The binder covered a surface of the endoribonuclease Nob1 where short helices and loops expose several isoleucines and a phenylalanine among polar and charged side chains. All structures and outcomes here were computed, and none was confirmed by experiment.

Target sequence: MLSLPPPEFYKLWIINKSPYQLFNIYRSGIMKVKVLDASAIIHGYNPIIEEGEHYTTPEVLEEIESKKIIVEQALDFGKLKIMSPNREYIKKVEEVVKKTGDNLSQQDIGVLALALNLNAILYTDDYGIQNVAKKLNIEVRGIAFEPTNKDFIWRKICEGCKKLYPVDYEEDICEICGSPLKRKMVKSRLKKKRKKK

Starting binder, a 90-residue helical miniprotein: NYEKEMKKIEKAKEKALKLAEKAKKKVEKNEKDDSEENIEKVAKEIAKEAKKELSPEEQKMLLRMLNQQEDLSEFEQRVLLRIIKIIFNQ

A model of the two together, with the target as the first chain:
Amino acid sequence: MLSLPPPEFYKLWIINKSPYQLFNIYRSGIMKVKVLDASAIIHGYNPIIEEGEHYTTPEVLEEIESKKIIVEQALDFGKLKIMSPNREYIKKVEEVVKKTGDNLSQQDIGVLALALNLNAILYTDDYGIQNVAKKLNIEVRGIAFEPTNKDFIWRKICEGCKKLYPVDYEEDICEICGSPLKRKMVKSRLKKKRKKK
Amino acid sequence: NYEKEMKKIEKAKEKALKLAEKAKKKVEKNEKDDSEENIEKVAKEIAKEAKKELSPEEQKMLLRMLNQQEDLSEFEQRVLLRIIKIIFNQ
């Protein structure tokens, strides 16, 4: 991380601004919008709790089943909005993905393109999306998830039938339907540990 | 300095986590009755304890922890939404 300028530099810069300029600076910093992919919402990012305006794509919403009531309420409150990216941004993302060889779905490309389109902060726990976002100079954040007694673990999940595999499963193809497997953080099925002495 | 501040953050997270686990169990215990009256009662009990035990920042940590479940039932989602409304005075 690069070091920040001294605090006195910020004060001098601010003092020399008109009230209108200061208002726009604060508003711009407060109003930077956020784009959410499916992993962010599934892993617990709730737009109702978090500050600012949030956007996602129609394709992300079709992927979300377990948080439908929360998502509907976030839409009703205007804390979450649905938007498709402009094609020029989709093409830009596709060019980078082609160069890097990252294996992103069309939905993932759409979310990255929307973040570029809106100059947004992108929230995702997907490593592939995070890596491409960094190459595109998109500000990216993971979901601020702290360990809760090992309740969440990394698994491989079938994109077609949603079957879960261990993260060290040797194949990248589902044994049931032949769809690709993707790394995902999921809730452990292990219950509270019993005391064994 | 930084070590003390990091320890304060960790303690705050631990406090919020304890209440989050307690809240999750209370919601599970009450899931059989999905009436609006029961949702309101369960949510008020959790929010009251959160306001009593936690600072505003710790309350936000609690809400994030309650949302950090991939498979929330409809009952759990409705209770959580009501907790959020009570804590934020909506």
């Amino acid at each position: 991380m690069l070091s920040l300028p001294p605090p006195e530099f910020y004060k001098l810069w601010i003092i020399n601004k008109s009230p209108y300029q200061l208002f726009n600076i604060y508003r711009s910093g407060i109003m930077k919008v956020k784009v959410l992919d499916a992993s962010a919402i599934i892993h617990g990012y709730n737009p109702i709790i978090e500050e600012g305006e949030h956007y996602t794509t129609p394709e992300v919403l079709e992927e979300i089943e377990s948080k439908k009531i929360i998502v509907e309420q976030a839409l009703d409150f205007g804390k979450l909005k649905i938007m498709s990216p402009n094609r020029e941004y989709i093409k830009k993302v596709e060019e980078v993905v082609k160069k890097t060889g990252d294996n992103l779905s069309q939905q993932d490309i759409g979310v990255l393109a929307l973040a570029l389109n809106l100059n947004a902060i992108l929230y995702t726990d997907d490593y592939g999306i995070q890596n491409v976002a960094k190459k595109l100079n998109i500000e990216v954040r993971g979901i601020a998830f702290e360990p809760t007694n090992k309740d969440f673990i990394w698994r491989k999940i079938c994109e077609g039938c949603k079957k879960l595999y261990p993260v060290d499963y040797e194949e990248d193809i589902c044994e049931i339907c032949g769809s690709p497997l993707k790394r995902k953080m999921v809730k452990s099925r292990l219950k509270k540990k019993r005391k064994k002495k | 300095n930084y070590e003390k501040e990091m320890k304060k953050i960790e303690k705050a997270k631990e406090k919020a986590l304890k209440l989050a686990e307690k809240a999750k169990k209370k919601v599970e215990k009450n899931e059989k009755d999905d009436s609006e009256e029961n949702i309101e009662k369960v949510a008020k009990e959790i929010a009251k304890e959160a306001k009593k035990e936690l600072s505003p920042e710790e309350q936000k940590m609690l809400l994030r922890m309650l949302n950090q479940q991939e498979d929330l039932s409809e009952f759990e989602q409705r209770v959580l939404l009501r907790i959020i409304k009570i804590i934020f005075n909506q």

Each mutant was made from, and compared with, the best design so far, called the template.

## Mutant 1: N67->S

N67, in binder helix 3, lay against target G44 and N46, hydrogen-bonding to N46 and, through the backbone, to target K67. The replacement was predicted to strengthen binding, and the mutant became the template. Serine kept just the N46 bond, while binder R64 settled against target I49 and binder Q68 against target G44. A smaller side chain may let its neighbours fit this loop better.

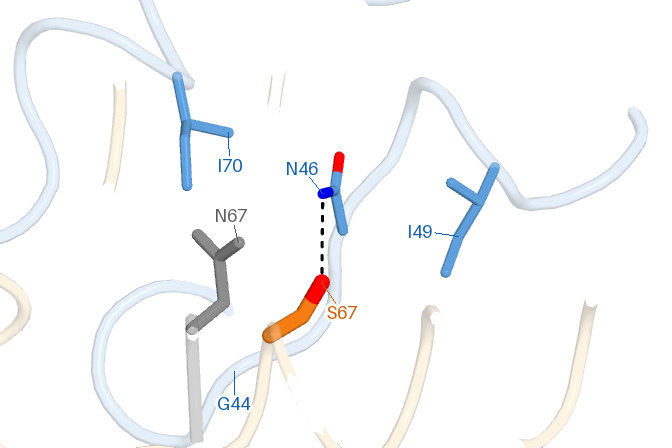
N67->S beside target G44, N46, I49 and I70, with the old side chain gray, the new one orange and target residues blue. Only one of the repeated predictions is pictured each time, with dashes for its possible hydrogen bonds; some don't hold up in repeat predictions, and the text doesn't count them.

## Mutant 2: L72->M, L81->V, N89->G

Binder L72 touched target K67, L81 in helix 4 rested on target I69, I70 and Q73, and N89 had no stable partner. Predicted binding was essentially unchanged, so the template stayed. Methionine still reached K67, and valine kept I70 and Q73, suggesting that enough packing survived.

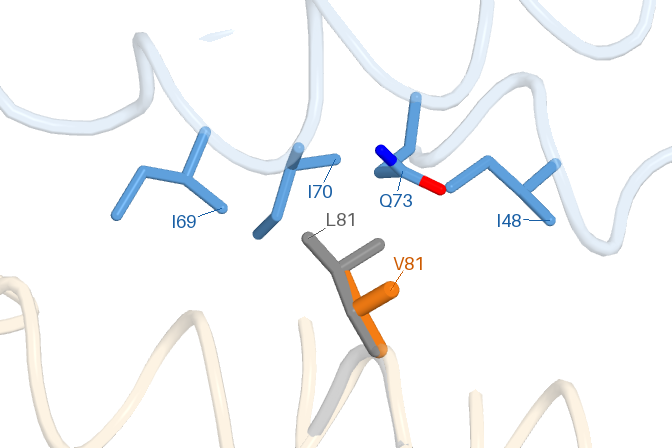
L81->V near target I48, I69, I70 and Q73.

## Mutant 3: L17->E

L17, in binder helix 1, leaned on target T148. Glutamate was predicted to be harmless but no help, and was not kept. In a shifted pose, it touched target F152 and formed a salt bridge with target K187, perhaps trading one contact for others of similar worth.

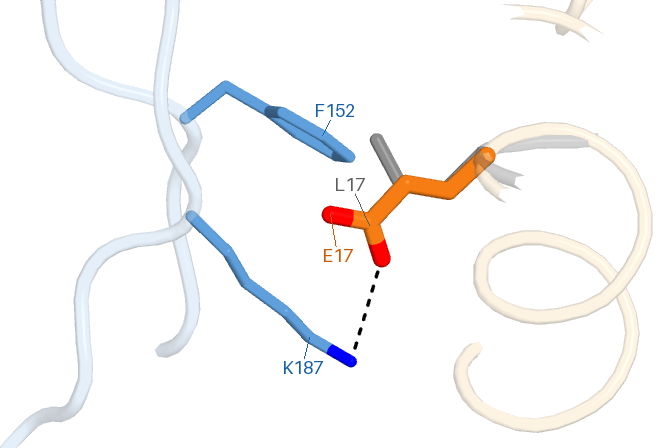
L17->E with target F152 and K187.

## Mutant 4: E21->N, L81->V, Q90->M

E21 in helix 1 grazed target N149, L81 rested on target I69, I70 and Q73, and the terminal Q90 had no lasting contact. Predicted binding was stronger, and all three replacements entered the template. The binder repositioned, with N21 against target K184 and M185 and hydrogen-bonded to the M185 backbone. V81 kept I70 and Q73, and M90 reached the hydrophobic target residues I48 and F77. The added contacts may have helped jointly, but no single replacement could be credited.

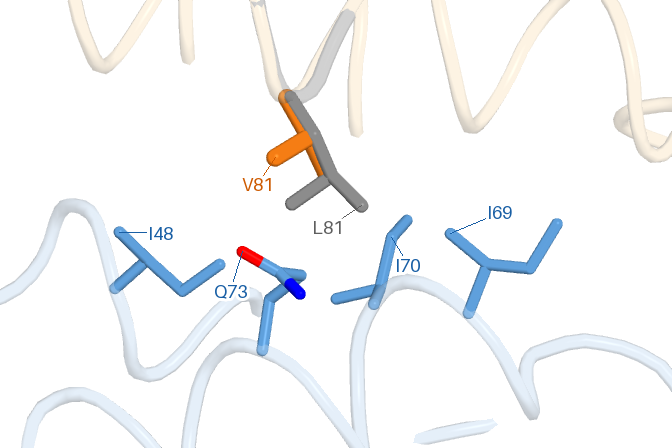
L81->V among target I48, I69, I70 and Q73.

## Mutant 5: E70->H, Q77->E, M90->Y

Binder loop residue E70 hydrogen-bonded to target H43, Q77 in helix 4 to the backbone of target S66, I69 and I70, and M90 covered target I48 and F77. This set was predicted to weaken binding slightly and was dropped. H70 left H43 for a backbone hydrogen bond with target R183, E77 bonded to the target backbone from K67 to I70, and Y90 added target K11. Losing H43 may have cost something, as may losing the glutamine amide, which can donate hydrogen bonds as well as accept them.

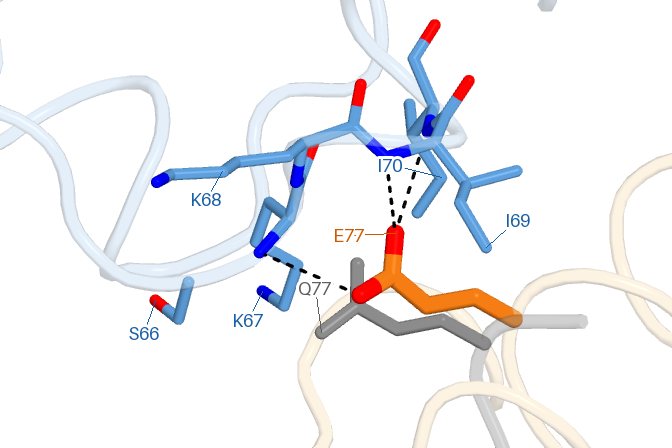
Q77->E against target S66 through I70.

## Mutant 6: L63->Y, M65->F, Q68->W

In helix 3, L63 touched target I49 and M65 touched target F152, W154 and M185; loop residue Q68 met target F145. Predicted binding was far weaker, and the template stood. Y63 and F65 kept those partners, and W68 lay against target G44, Y45, E146 and N149. However, binder F88 lost target I49, and M90 lost target I48 and F77. Three bulky rings may have pried the binder's tail off this hydrophobic patch.

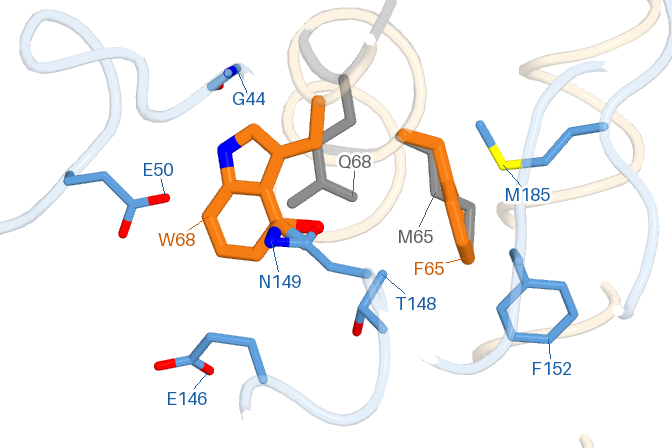
Q68->W and M65->F with target G44, E146, T148, N149, F152 and M185.

## Mutant 7: R64->H, E70->L, D71->E

R64 in helix 3 touched target I49 and formed a salt bridge with target E50, while E70 and D71 hydrogen-bonded to target H43 and R183, respectively. The combination was predicted to be harmful and was discarded. In an altered pose, H64 held E50 by a hydrogen bond, L70 lay on H43 and several other target residues, and E71 had no stable partner. The extra packing probably failed to repay the lost polar interactions.

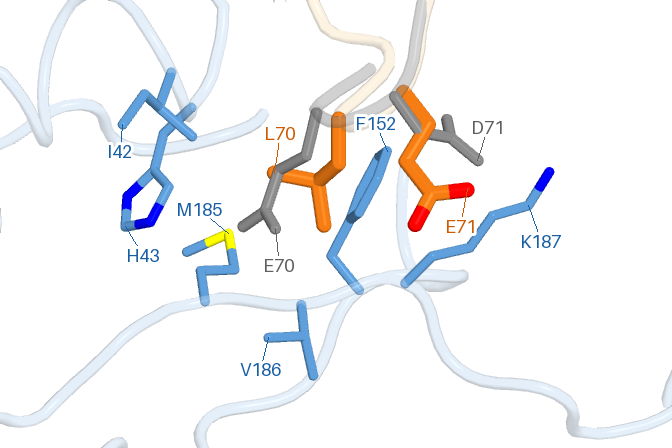
E70->L and D71->E near target H43, F152, M185, V186 and K187.

## Mutant 8: L17->K, K24->I, M90->Q

In helix 1, L17 sat on target F152 and M185, and K24 on target W154 and R183; M90 covered target I48 and F77. Predicted binding hardly moved, and the template was retained. The binder shifted, K17 met target T148, I24 brushed it, and Q90 came free. Relief of the repulsion between K24 and R183 may have offset the lost packing.

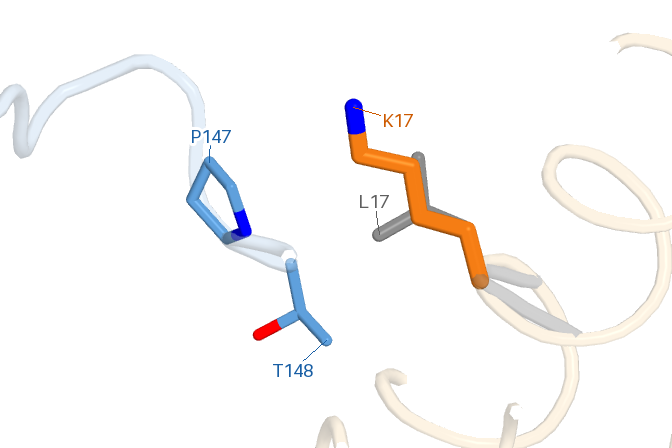
L17->K beside target P147 and T148.

## Mutant 9: L19->I, S67->N, V81->L

L19 in helix 1 had no regular partner, S67 hydrogen-bonded to target N46, and V81 touched target I70 and Q73. These replacements were predicted to weaken binding and were not adopted. I19 still lacked a partner, N67 added target I49 and K67, and L81 regained target I69, while binder L17 lost target M185. Given mutant 1, the return of asparagine was the likeliest cause.

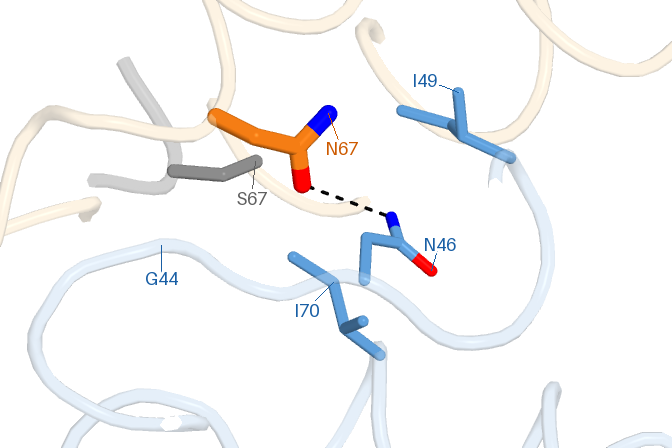
S67->N with target G44, N46, I49 and I70.

## Mutant 10: K13->L, Q69->E, E70->F

K13 in helix 1 paired with target D151 and touched target F152. In the binder loop, Q69 contacted target K67 and W154, and E70 target H43. No real change in binding was predicted, so the template remained. The pose moved, bringing L13 onto target Y10 and W13 and E69 into a salt bridge with target R183, while F70 skimmed K67. These contacts may have substituted for those lost.

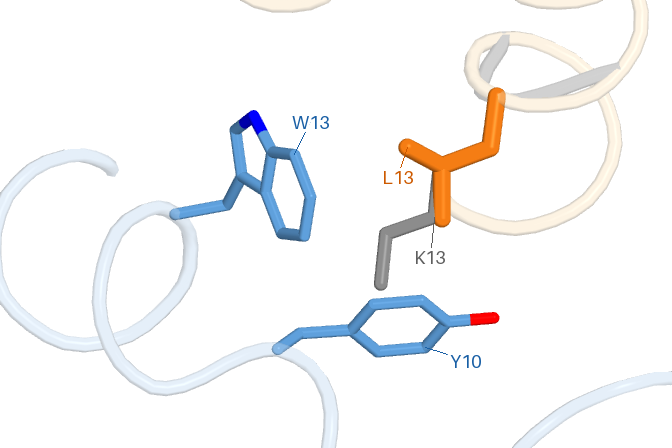
K13->L with target Y10 and W13.

## Mutant 11: N21->E, K24->A, S67->N

N21 contacted target K184 and M185, K24 target W154 and R183, and S67 target N46. Predicted binding came out weaker, and the mutant was set aside. E21 and A24 both moved onto target L190 in a new pose, N67 added hydrogen bonds to target G44 and K67, and binder L17 left target F152 and M185. Asparagine at 67 was again a suspect despite its extra bonds, though the displacement of helix 1 may have contributed.

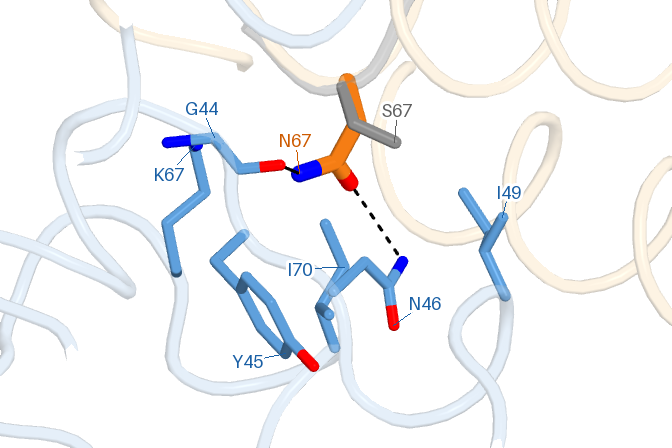
S67->N amid target G44, Y45, N46 and K67.

## Mutant 12: L17->V, N21->F, K25->D

Along helix 1, L17 touched target F152 and M185, N21 touched target K184 and M185, and K25 lay near the similarly charged target K182. The set was predicted to be neutral and was not carried forward. After a shift in pose, V17 scarcely reached target P147, and F21 and D25 had no stable partners. Reduced repulsion may have compensated, but the contacts did not clearly explain the tolerance.

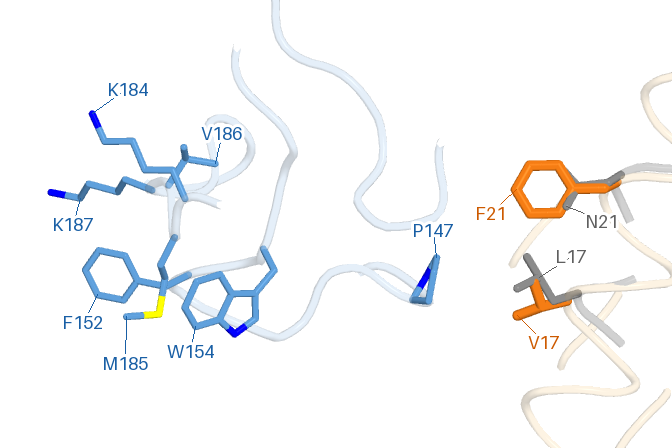
L17->V and N21->F with target P147, F152, K184 and M185.

## Mutant 13: K13->Q, K24->M, F88->K

K13 contacted target D151 and F152, K24 lay against target W154 and R183, and F88 in helix 4 rested on target I49. Predicted binding was slightly stronger, making this the template. Q13 kept F152 without the D151 salt bridge, M24 kept W154, and K88 still touched I49. Binder E28 gained a salt bridge with R183. Removing the positive charge beside that arginine plausibly helped, although it was not tested alone.

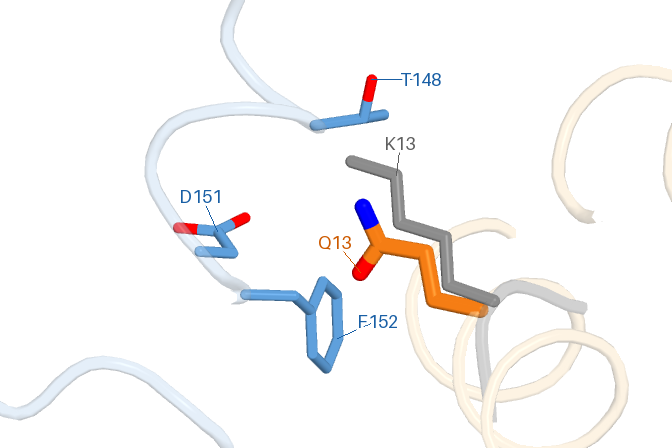
K13->Q near target T148, D151 and F152.

## Mutant 14: K85->E

K85 in helix 4 hydrogen-bonded to target Q73 and lay against target F77. Reversing its charge left predicted binding about the same, and lysine stayed. Glutamate lost the Q73 bond but kept F77, suggesting that neither that bond nor the charge mattered much.

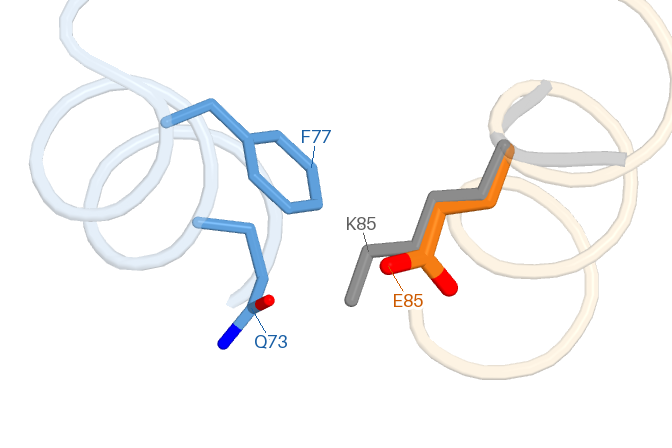
K85->E beside target Q73 and F77.

## The best design

Mutant 13 was best overall, with far stronger predicted binding than the start. It carried K13->Q, E21->N, K24->M, N67->S, L81->V, F88->K and Q90->M.

Final sequence: NYEKEMKKIEKAQEKALKLANKAMKKVEKNEKDDSEENIEKVAKEIAKEAKKELSPEEQKMLLRMLSQQEDLSEFEQRVLVRIIKIIKNM

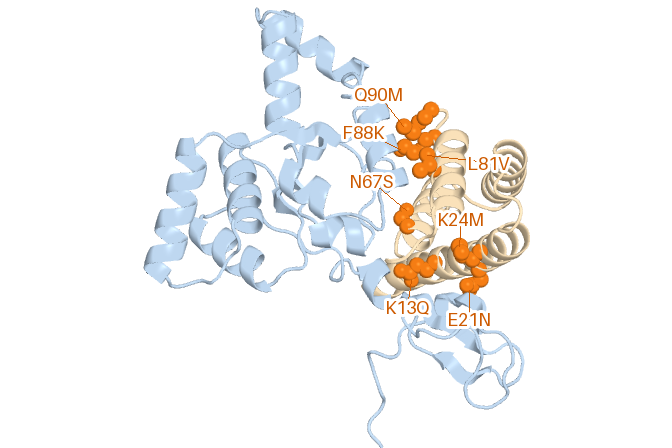
The final complex, with the target pale blue, the binder pale orange and the replaced side chains as orange spheres.

## What the predictions favored

The predictions favored nonpolar packing over target I48, I49, I69, I70 and F77, supplied by binder L63, V81, I84 and M90 and probably by the carbon chains of nearby lysines. Polar side chains suited the surroundings: a small serine at 67 for target N46, arginine at 64 for target E50, and glutamine at 77 for the target backbone around I69. Of these, only serine was tested in isolation.

Along the target strands bearing F152, W154 and M185, the best design placed uncharged Q13, L17, N21, M24 and M65, with acidic E28 and E76 meeting target R183. Helix 1 could nevertheless exchange many contacts at little predicted cost.

The predictions argued against asparagine at binder position 67, against combined replacements that disturbed the polar contacts of 64, 70 and 77, and most strongly against large aromatics at 63, 65 and 68 together.